The target is pulmonary surfactant-associated protein A-like isoform X2, from Anura.

Target sequence: MLVTNKSDLPIATNHSLGFIFLHSSALTFSKSAAAAGNKIYISQGVTANYNDAINTCARAGGQLPIPLNEDENNAVKKTVNQYNFFAYLGVNDLQDEGTFRYLSGEKIKFSIWYDNQPDNSKLNEDCVEMYGDGKWNDQNCDEKRLIICEFIL

Starting minibinder sequence: ESIKLSREEAQELFIIFIFARMEFRSTLDEIYEETGNEEYYEEASEAMSEIAKKFLKFLRENIE

A model of the two together, with the target as the first chain:
């Protein structure tokens, strides 16, 4: 009989997680976190559409990454490369097509776009993702991308 | 006598806490999915939020 829900996975996912969590965190979380200044970037390797990614980070007390300079951009890039998958940034033009803003609503000042991006050839690419080389691209917000959350300490 | 942390120590504690918070959220979502108990879900969510506020305040105030 195949396991059909979380409650059927007894050992690794339930009440005994305290012991496994301590062991796992000692071995894995230093590899899944990066830092720049007082910002910390954390991922669990999960992908989601843009709205779900925003909500996941908010529920953890953080937000999608908002790189304000090259050092911060490089820290996010390290996390993208750890999971080898493109990741959403806290940047979009959902409010005003063609005008990219941070999640705060302020217009972006720092950016490092991939060649000829953003282009206006596809009107439904309002969300910004980061490639493995750290450069930015506009993408459809329904696509699933790596969730990276930014925290300030 | 006060406890002081290097920035590196505070960062490691914060990272551990965030992973624990994410796991707590995942477990809480699972319990809600299985039971439908909104009262427990909301109470547990608020308690974690309050703990997180206090812990972050503690870390920031005690970094060297």
């Amino acid at each position: 009989m195949l396991v059909t829900n979380k409650s059927d996975l007894p050992i690794a996912t339930n009440h005994s997680l305290g012991f496994i969590f301590l062991h796992s965190s000692a071995l894995t979380f230093s590899k899944s976190a990066a830092a720049a200044g007082n910002k910390i970037y954390i991922s669990q390797g999960v992908t989601a559409n843009y709205n779900d990614a925003i909500n996941t980070c908010a529920r953890a007390g953080g937000q999608l990454p908002i790189p304000l300079n090259e050092d911060e951009n490089n820290a996010v890039k390290k996390t993208v490369n750890q999971y080898n998958f493109f990741a959403y940034l806290g940047v979009n033009d959902l409010q005003d097509e063609g005008t990219f803003r941070y999640l705060s609503g302020e217009k972006i000042k720092f950016s490092i776009w991939y060649d000829n991006q953003p282009d206006n050839s596809k009107l439904n690419e309002d969300c910004v993702e980061m490639y493995g080389d750290g450069k930015w691209n506009d993408q459809n917000c329904d696509e699933k991308r790596l969730i990276i959350c930014e925290f300030i300490l | 006598e006060s406890i002081k942390l290097s920035r590196e120590e505070a960062q490691e504690l914060f990272i551990i806490f965030i992973f624990a918070r994410m796991e707590f959220r995942s477990t809480l979502d699972e319990i809600y999915e299985e039971t439908g108990n909104e009262e427990y879900y909301e109470e547990a969510s608020e308690a974690m939020s309050e703990i997180a506020k206090k812990f972050l305040k503690f870390l920031r105030e005690n970094i060297e």

All structures and effects on binding described here are computed predictions, not measurements.

## Candidate 1: F19I

Changing binder F19 to isoleucine leaves predicted binding about the same. The smaller side chain keeps the ring's contacts with target F29 and Q44 and trades target I42 for A26, which may be a roughly even exchange. The starting design remains the incumbent.

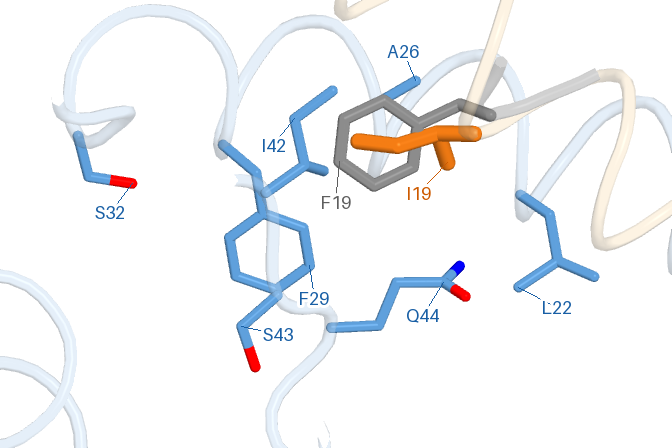
F19I beside target A26, F29, I42 and Q44, with the old side chain gray, the new one orange and target residues blue. Here and below, any dashes link polar atoms that lie close in one sampled model; the text goes by what most predictions agree on, which may be fewer bonds.

## Candidate 2: L56F and L59R

With L56F and L59R in the binder's second helix, the modelled interface deteriorates. Both leucines rest against target L153, whereas F56 finds no stable partner and the arginine only grazes L153. The binder shifts, and its R60 loses a hydrogen bond to the target I152 backbone. Extra bulk, added charge or both may disturb this nonpolar patch.

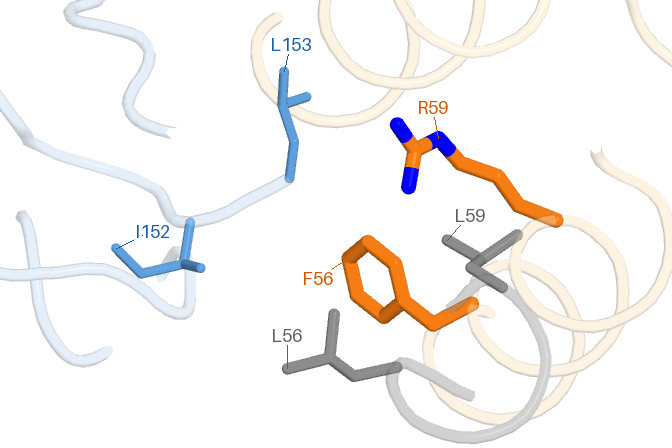
L56F and L59R near target I152 and L153.

## Candidate 3: I15F

I15F, in the binder's first helix, ranks worse. The ring keeps target A33 and I42 but meets S32 in place of I40, and binder F19 loses target F29 and I42. The larger side chain probably disrupts the packing of its neighbour.

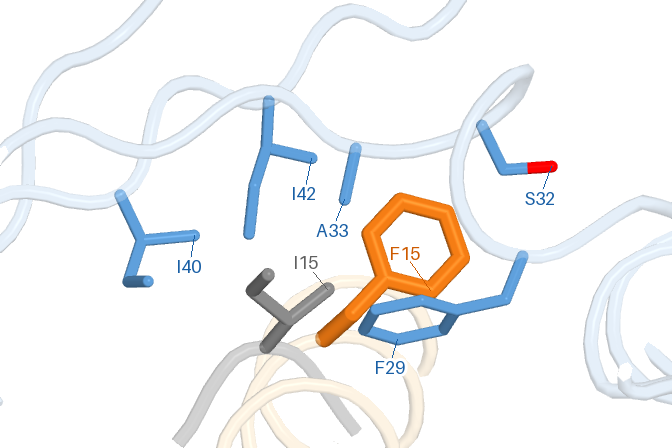
I15F among target S32, A33, I40 and I42.

## Candidate 4: I15M

Predicted affinity decreases with I15M. Methionine still reaches target I40 and I42 but gives up A33. Taken with I15F, this suggests that hydrophobicity is not enough and that the site favors isoleucine's compact, branched shape.

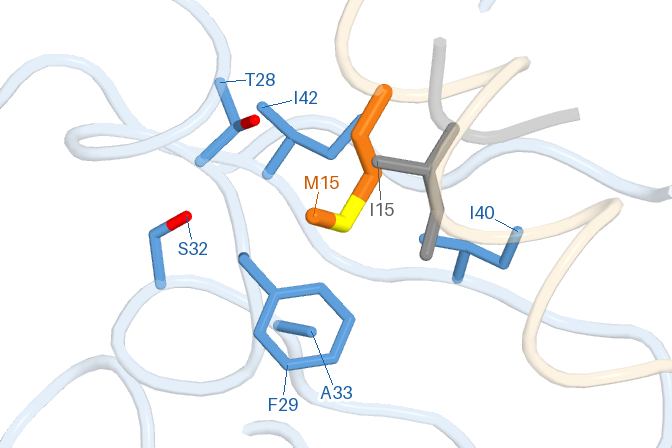
I15M near target F29, A33, I40 and I42.

## Candidate 5: F14Y

F14Y has a positive predicted effect and is carried forward. The ring stays against target I40 and L153 but leaves F151, while binder E23 gains target L22 and binder I63 gains target L153. The added hydroxyl makes no evident hydrogen bond to the target, so the benefit may come from altered seating.

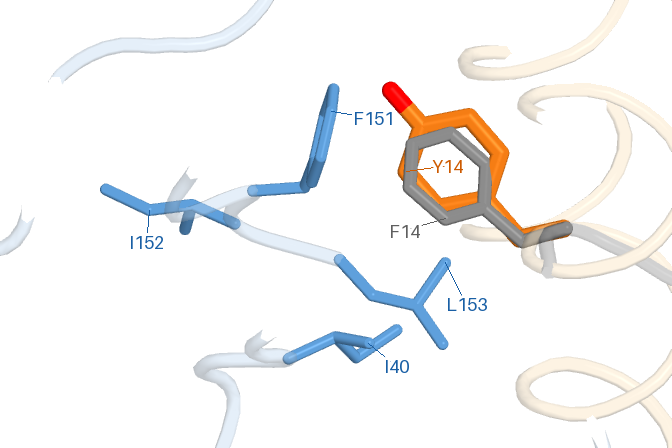
F14Y beside target I40, F151 and L153.

## Candidate 6: R21H

With R21H the modelled interface improves, giving a new incumbent. Like arginine, histidine touches target A60 and hydrogen-bonds to its backbone. The differences lie nearby: binder M22 reaches target C149, and binder R25 and Y41 gain hydrogen bonds to target R59, although binder F19 loses target Q44 and binder E23 loses target L22. A shorter, largely neutral residue may sit more comfortably near the target's positive R59.

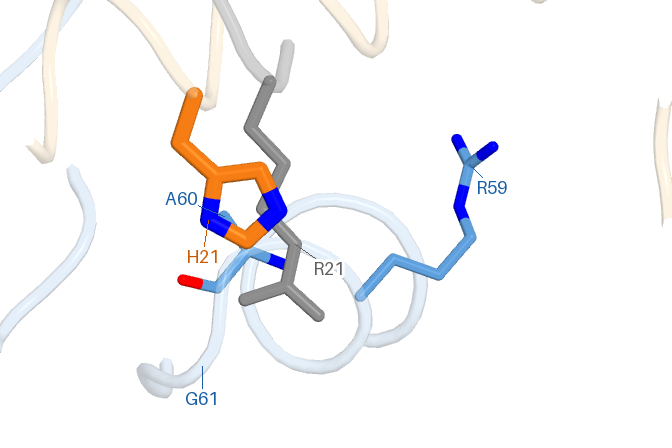
R21H beside target R59, A60 and G61.

## Candidate 7: A44Q

A44Q ranks level with the incumbent and is not kept. Neither side chain at this second-helix position makes lasting contact with the target, which probably explains the indifference.

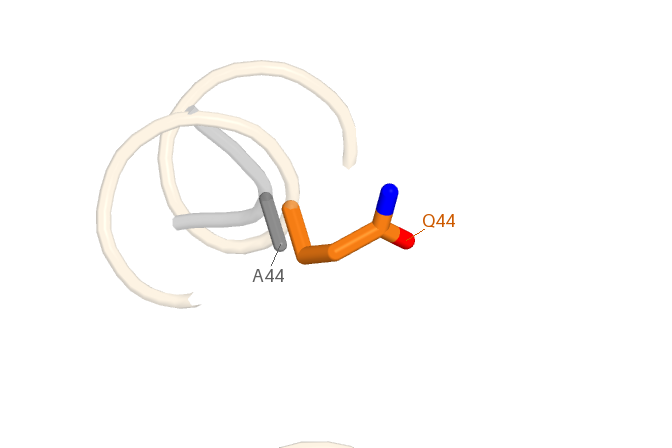
A44Q, with no target residue near enough to be drawn.

## Candidate 8: H21R and R25K

Combining H21R with R25K makes predicted binding weaker. Position 21 keeps its contacts with target A60, but K25 only brushes target R59, which R25 both lies against and hydrogen-bonds. Binder M22 also loses target C149. Reversing the favorable R21H likely contributes, though lysine's share cannot be separated.

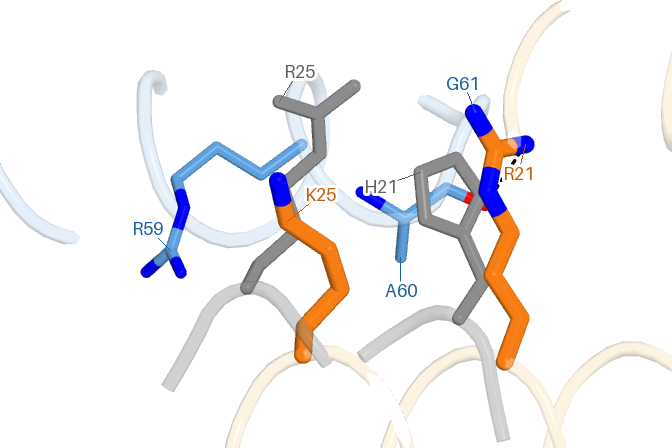
H21R and R25K near target R59, A60 and G61.

## Candidate 9: E12K and E34D

The predicted effect of E12K with E34D is neutral, and the incumbent stands. The binder's glutamates only skim target S30 and K6, respectively, and their replacements have no steady partners. Such marginal contacts seem to contribute little.

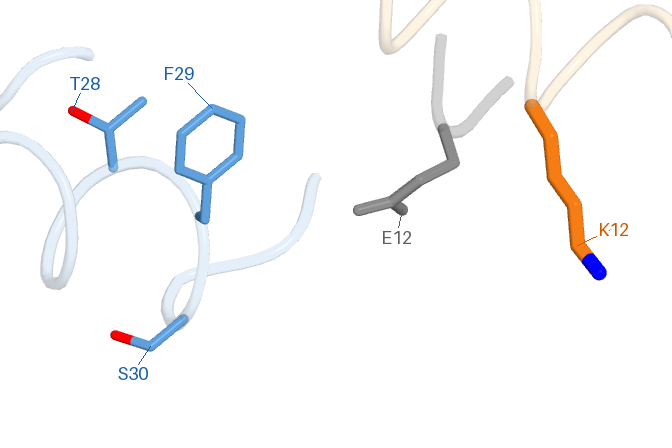
E12K near target T28, F29 and S30.

## Candidate 10: D29Y

D29Y decreases predicted affinity. The binder's aspartate forms a salt bridge with target R59, and the uncharged tyrosine offers no lasting contact in return. Binder H21 also loses its hydrogen bond to target A60, and binder M22 loses target C149. The charge pair appears to hold this stretch of helix in place.

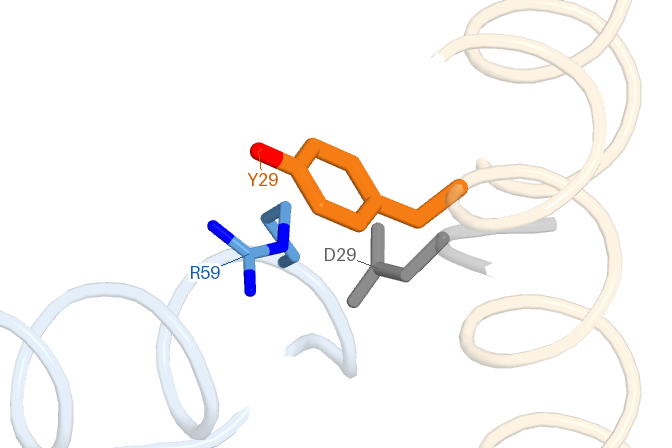
D29Y beside target R59.

## Candidate 11: R25N and I31V

Predicted binding is stronger with R25N and I31V, and both enter the incumbent. N25 preserves arginine's packing and hydrogen bond with target R59 and adds a hydrogen bond from its own backbone. The gain comes despite binder Y14 losing target I40 and binder H21 losing its hydrogen bond to target A60. Removing a positive charge beside R59 is a plausible cause, but I31V is not tested alone and could contribute, even though neither residue there engages the target.

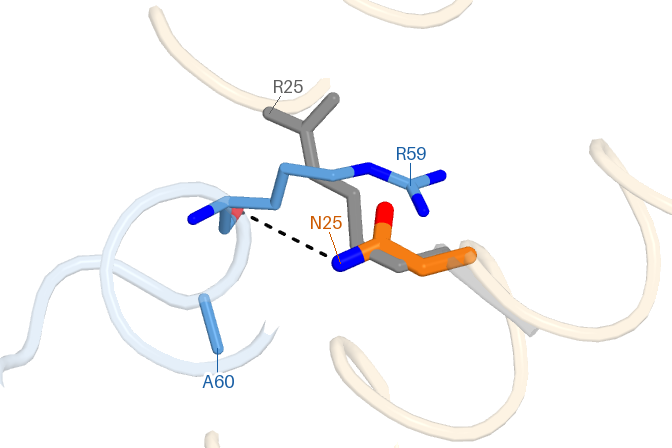
R25N beside target R59 and A60.

## Candidate 12: F19N and E23D

F19N with E23D leaves predicted affinity essentially unchanged, and neither is retained. The binder gives up the ring's packing against target F29, I42 and Q44, while both new residues hydrogen-bond to Q44. Polar contacts may compensate for the lost nonpolar ones.

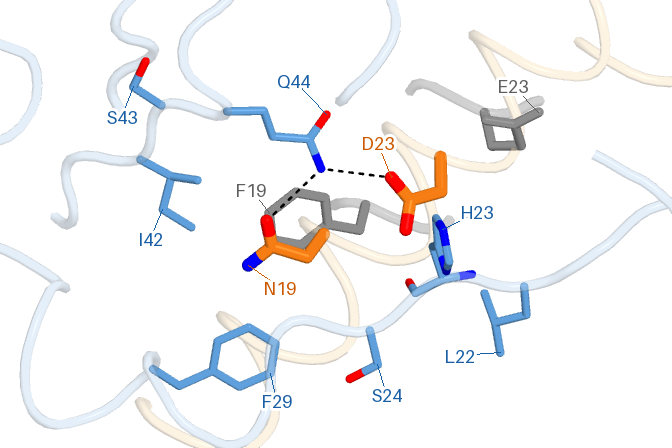
F19N and E23D near target F29, I42 and Q44.

## Candidate 13: E23H

The E23H candidate ranks about the same, so the incumbent stays. Histidine, like glutamate, only glances off target Q44. Binder I16 loses target A26, apparently at little cost.

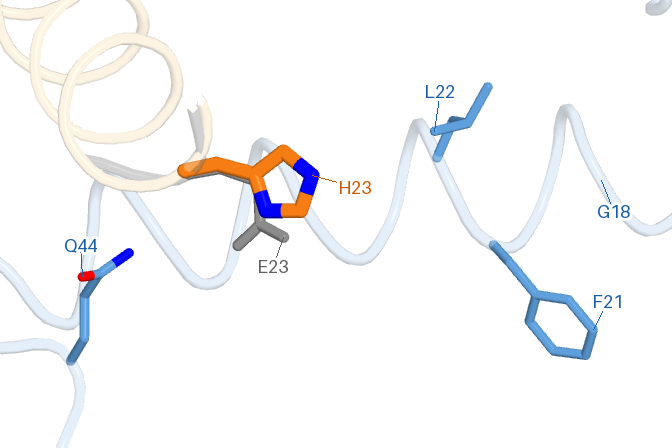
E23H near target F21, L22 and Q44.

## Candidate 14: Y14F and I15F

Together, Y14F and I15F have a negative predicted effect. Position 14 keeps target F151 and L153, but position 15 exchanges target F29 and I40 for T28. The binder moves, its F19 leaving target F29 and its M22 leaving target I42. Either change could be responsible, since earlier single changes favor both Y14 and I15.

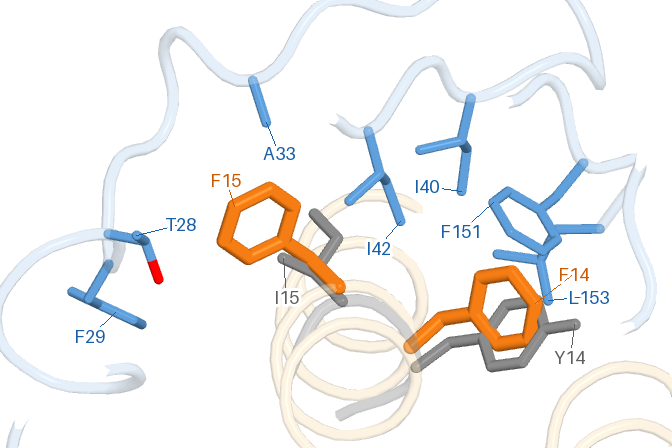
Y14F and I15F among target F29, I40, I42, F151 and L153.

## Candidate 15: F19E

With F19E, predicted binding holds steady, and the change is not adopted. Glutamate retains target F29 but drops I42 and Q44, and the binder shifts. The contacts do not explain why this costs so little, but the tolerance agrees with the other substitutions at position 19.

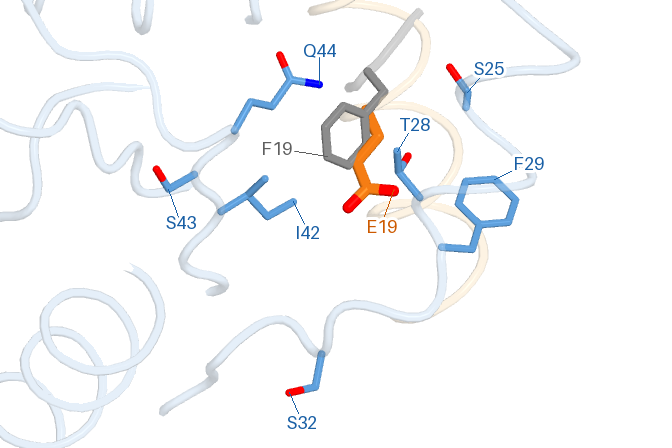
F19E near target F29, I42 and Q44.

## Candidate 16: V31K

V31K makes no appreciable difference to the modelled interface, and valine stays. Neither residue has a steady target partner, so the added charge probably faces solvent.

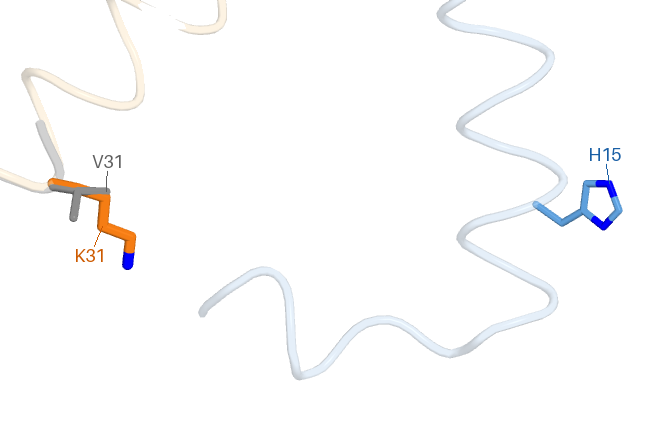
V31K near target H15.

## What the target wants

The best design is candidate 11, which carries F14Y, R21H, R25N and I31V and ranks far better than the start.

Final sequence: ESIKLSREEAQELYIIFIFAHMEFNSTLDEVYEETGNEEYYEEASEAMSEIAKKFLKFLRENIE

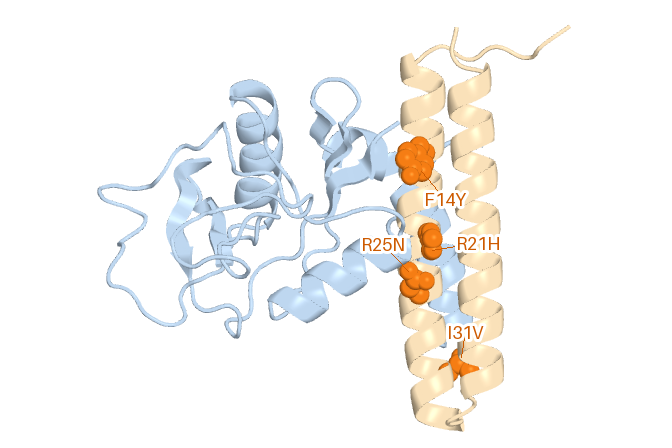
The final complex, with the target pale blue, the binder pale orange and side chains that differ from the start as orange spheres.

In this confidently predicted interface, binder Y14, I15, I18 and M22 cover a hydrophobic target surface that includes I40, I42 and F151. The predictions favor tyrosine over phenylalanine at 14, and isoleucine over phenylalanine or methionine at 15. Positions 18 and 22 are well packed but untested. On the second helix, they favor keeping the leucines at 56 and 59 against target L153 and avoiding the aromatic and charged pair tried there.

Around target R59 and A60, the predictions favor hydrogen-bonding residues with little positive charge: histidine at binder position 21, probably asparagine at 25, and a salt-bridging aspartate at 29, where tyrosine is best avoided. Binder position 19 accepts varied side chains despite touching the target, and the changes tried at 12, 23, 34 and 44, like lysine at 31, bring no predicted gain.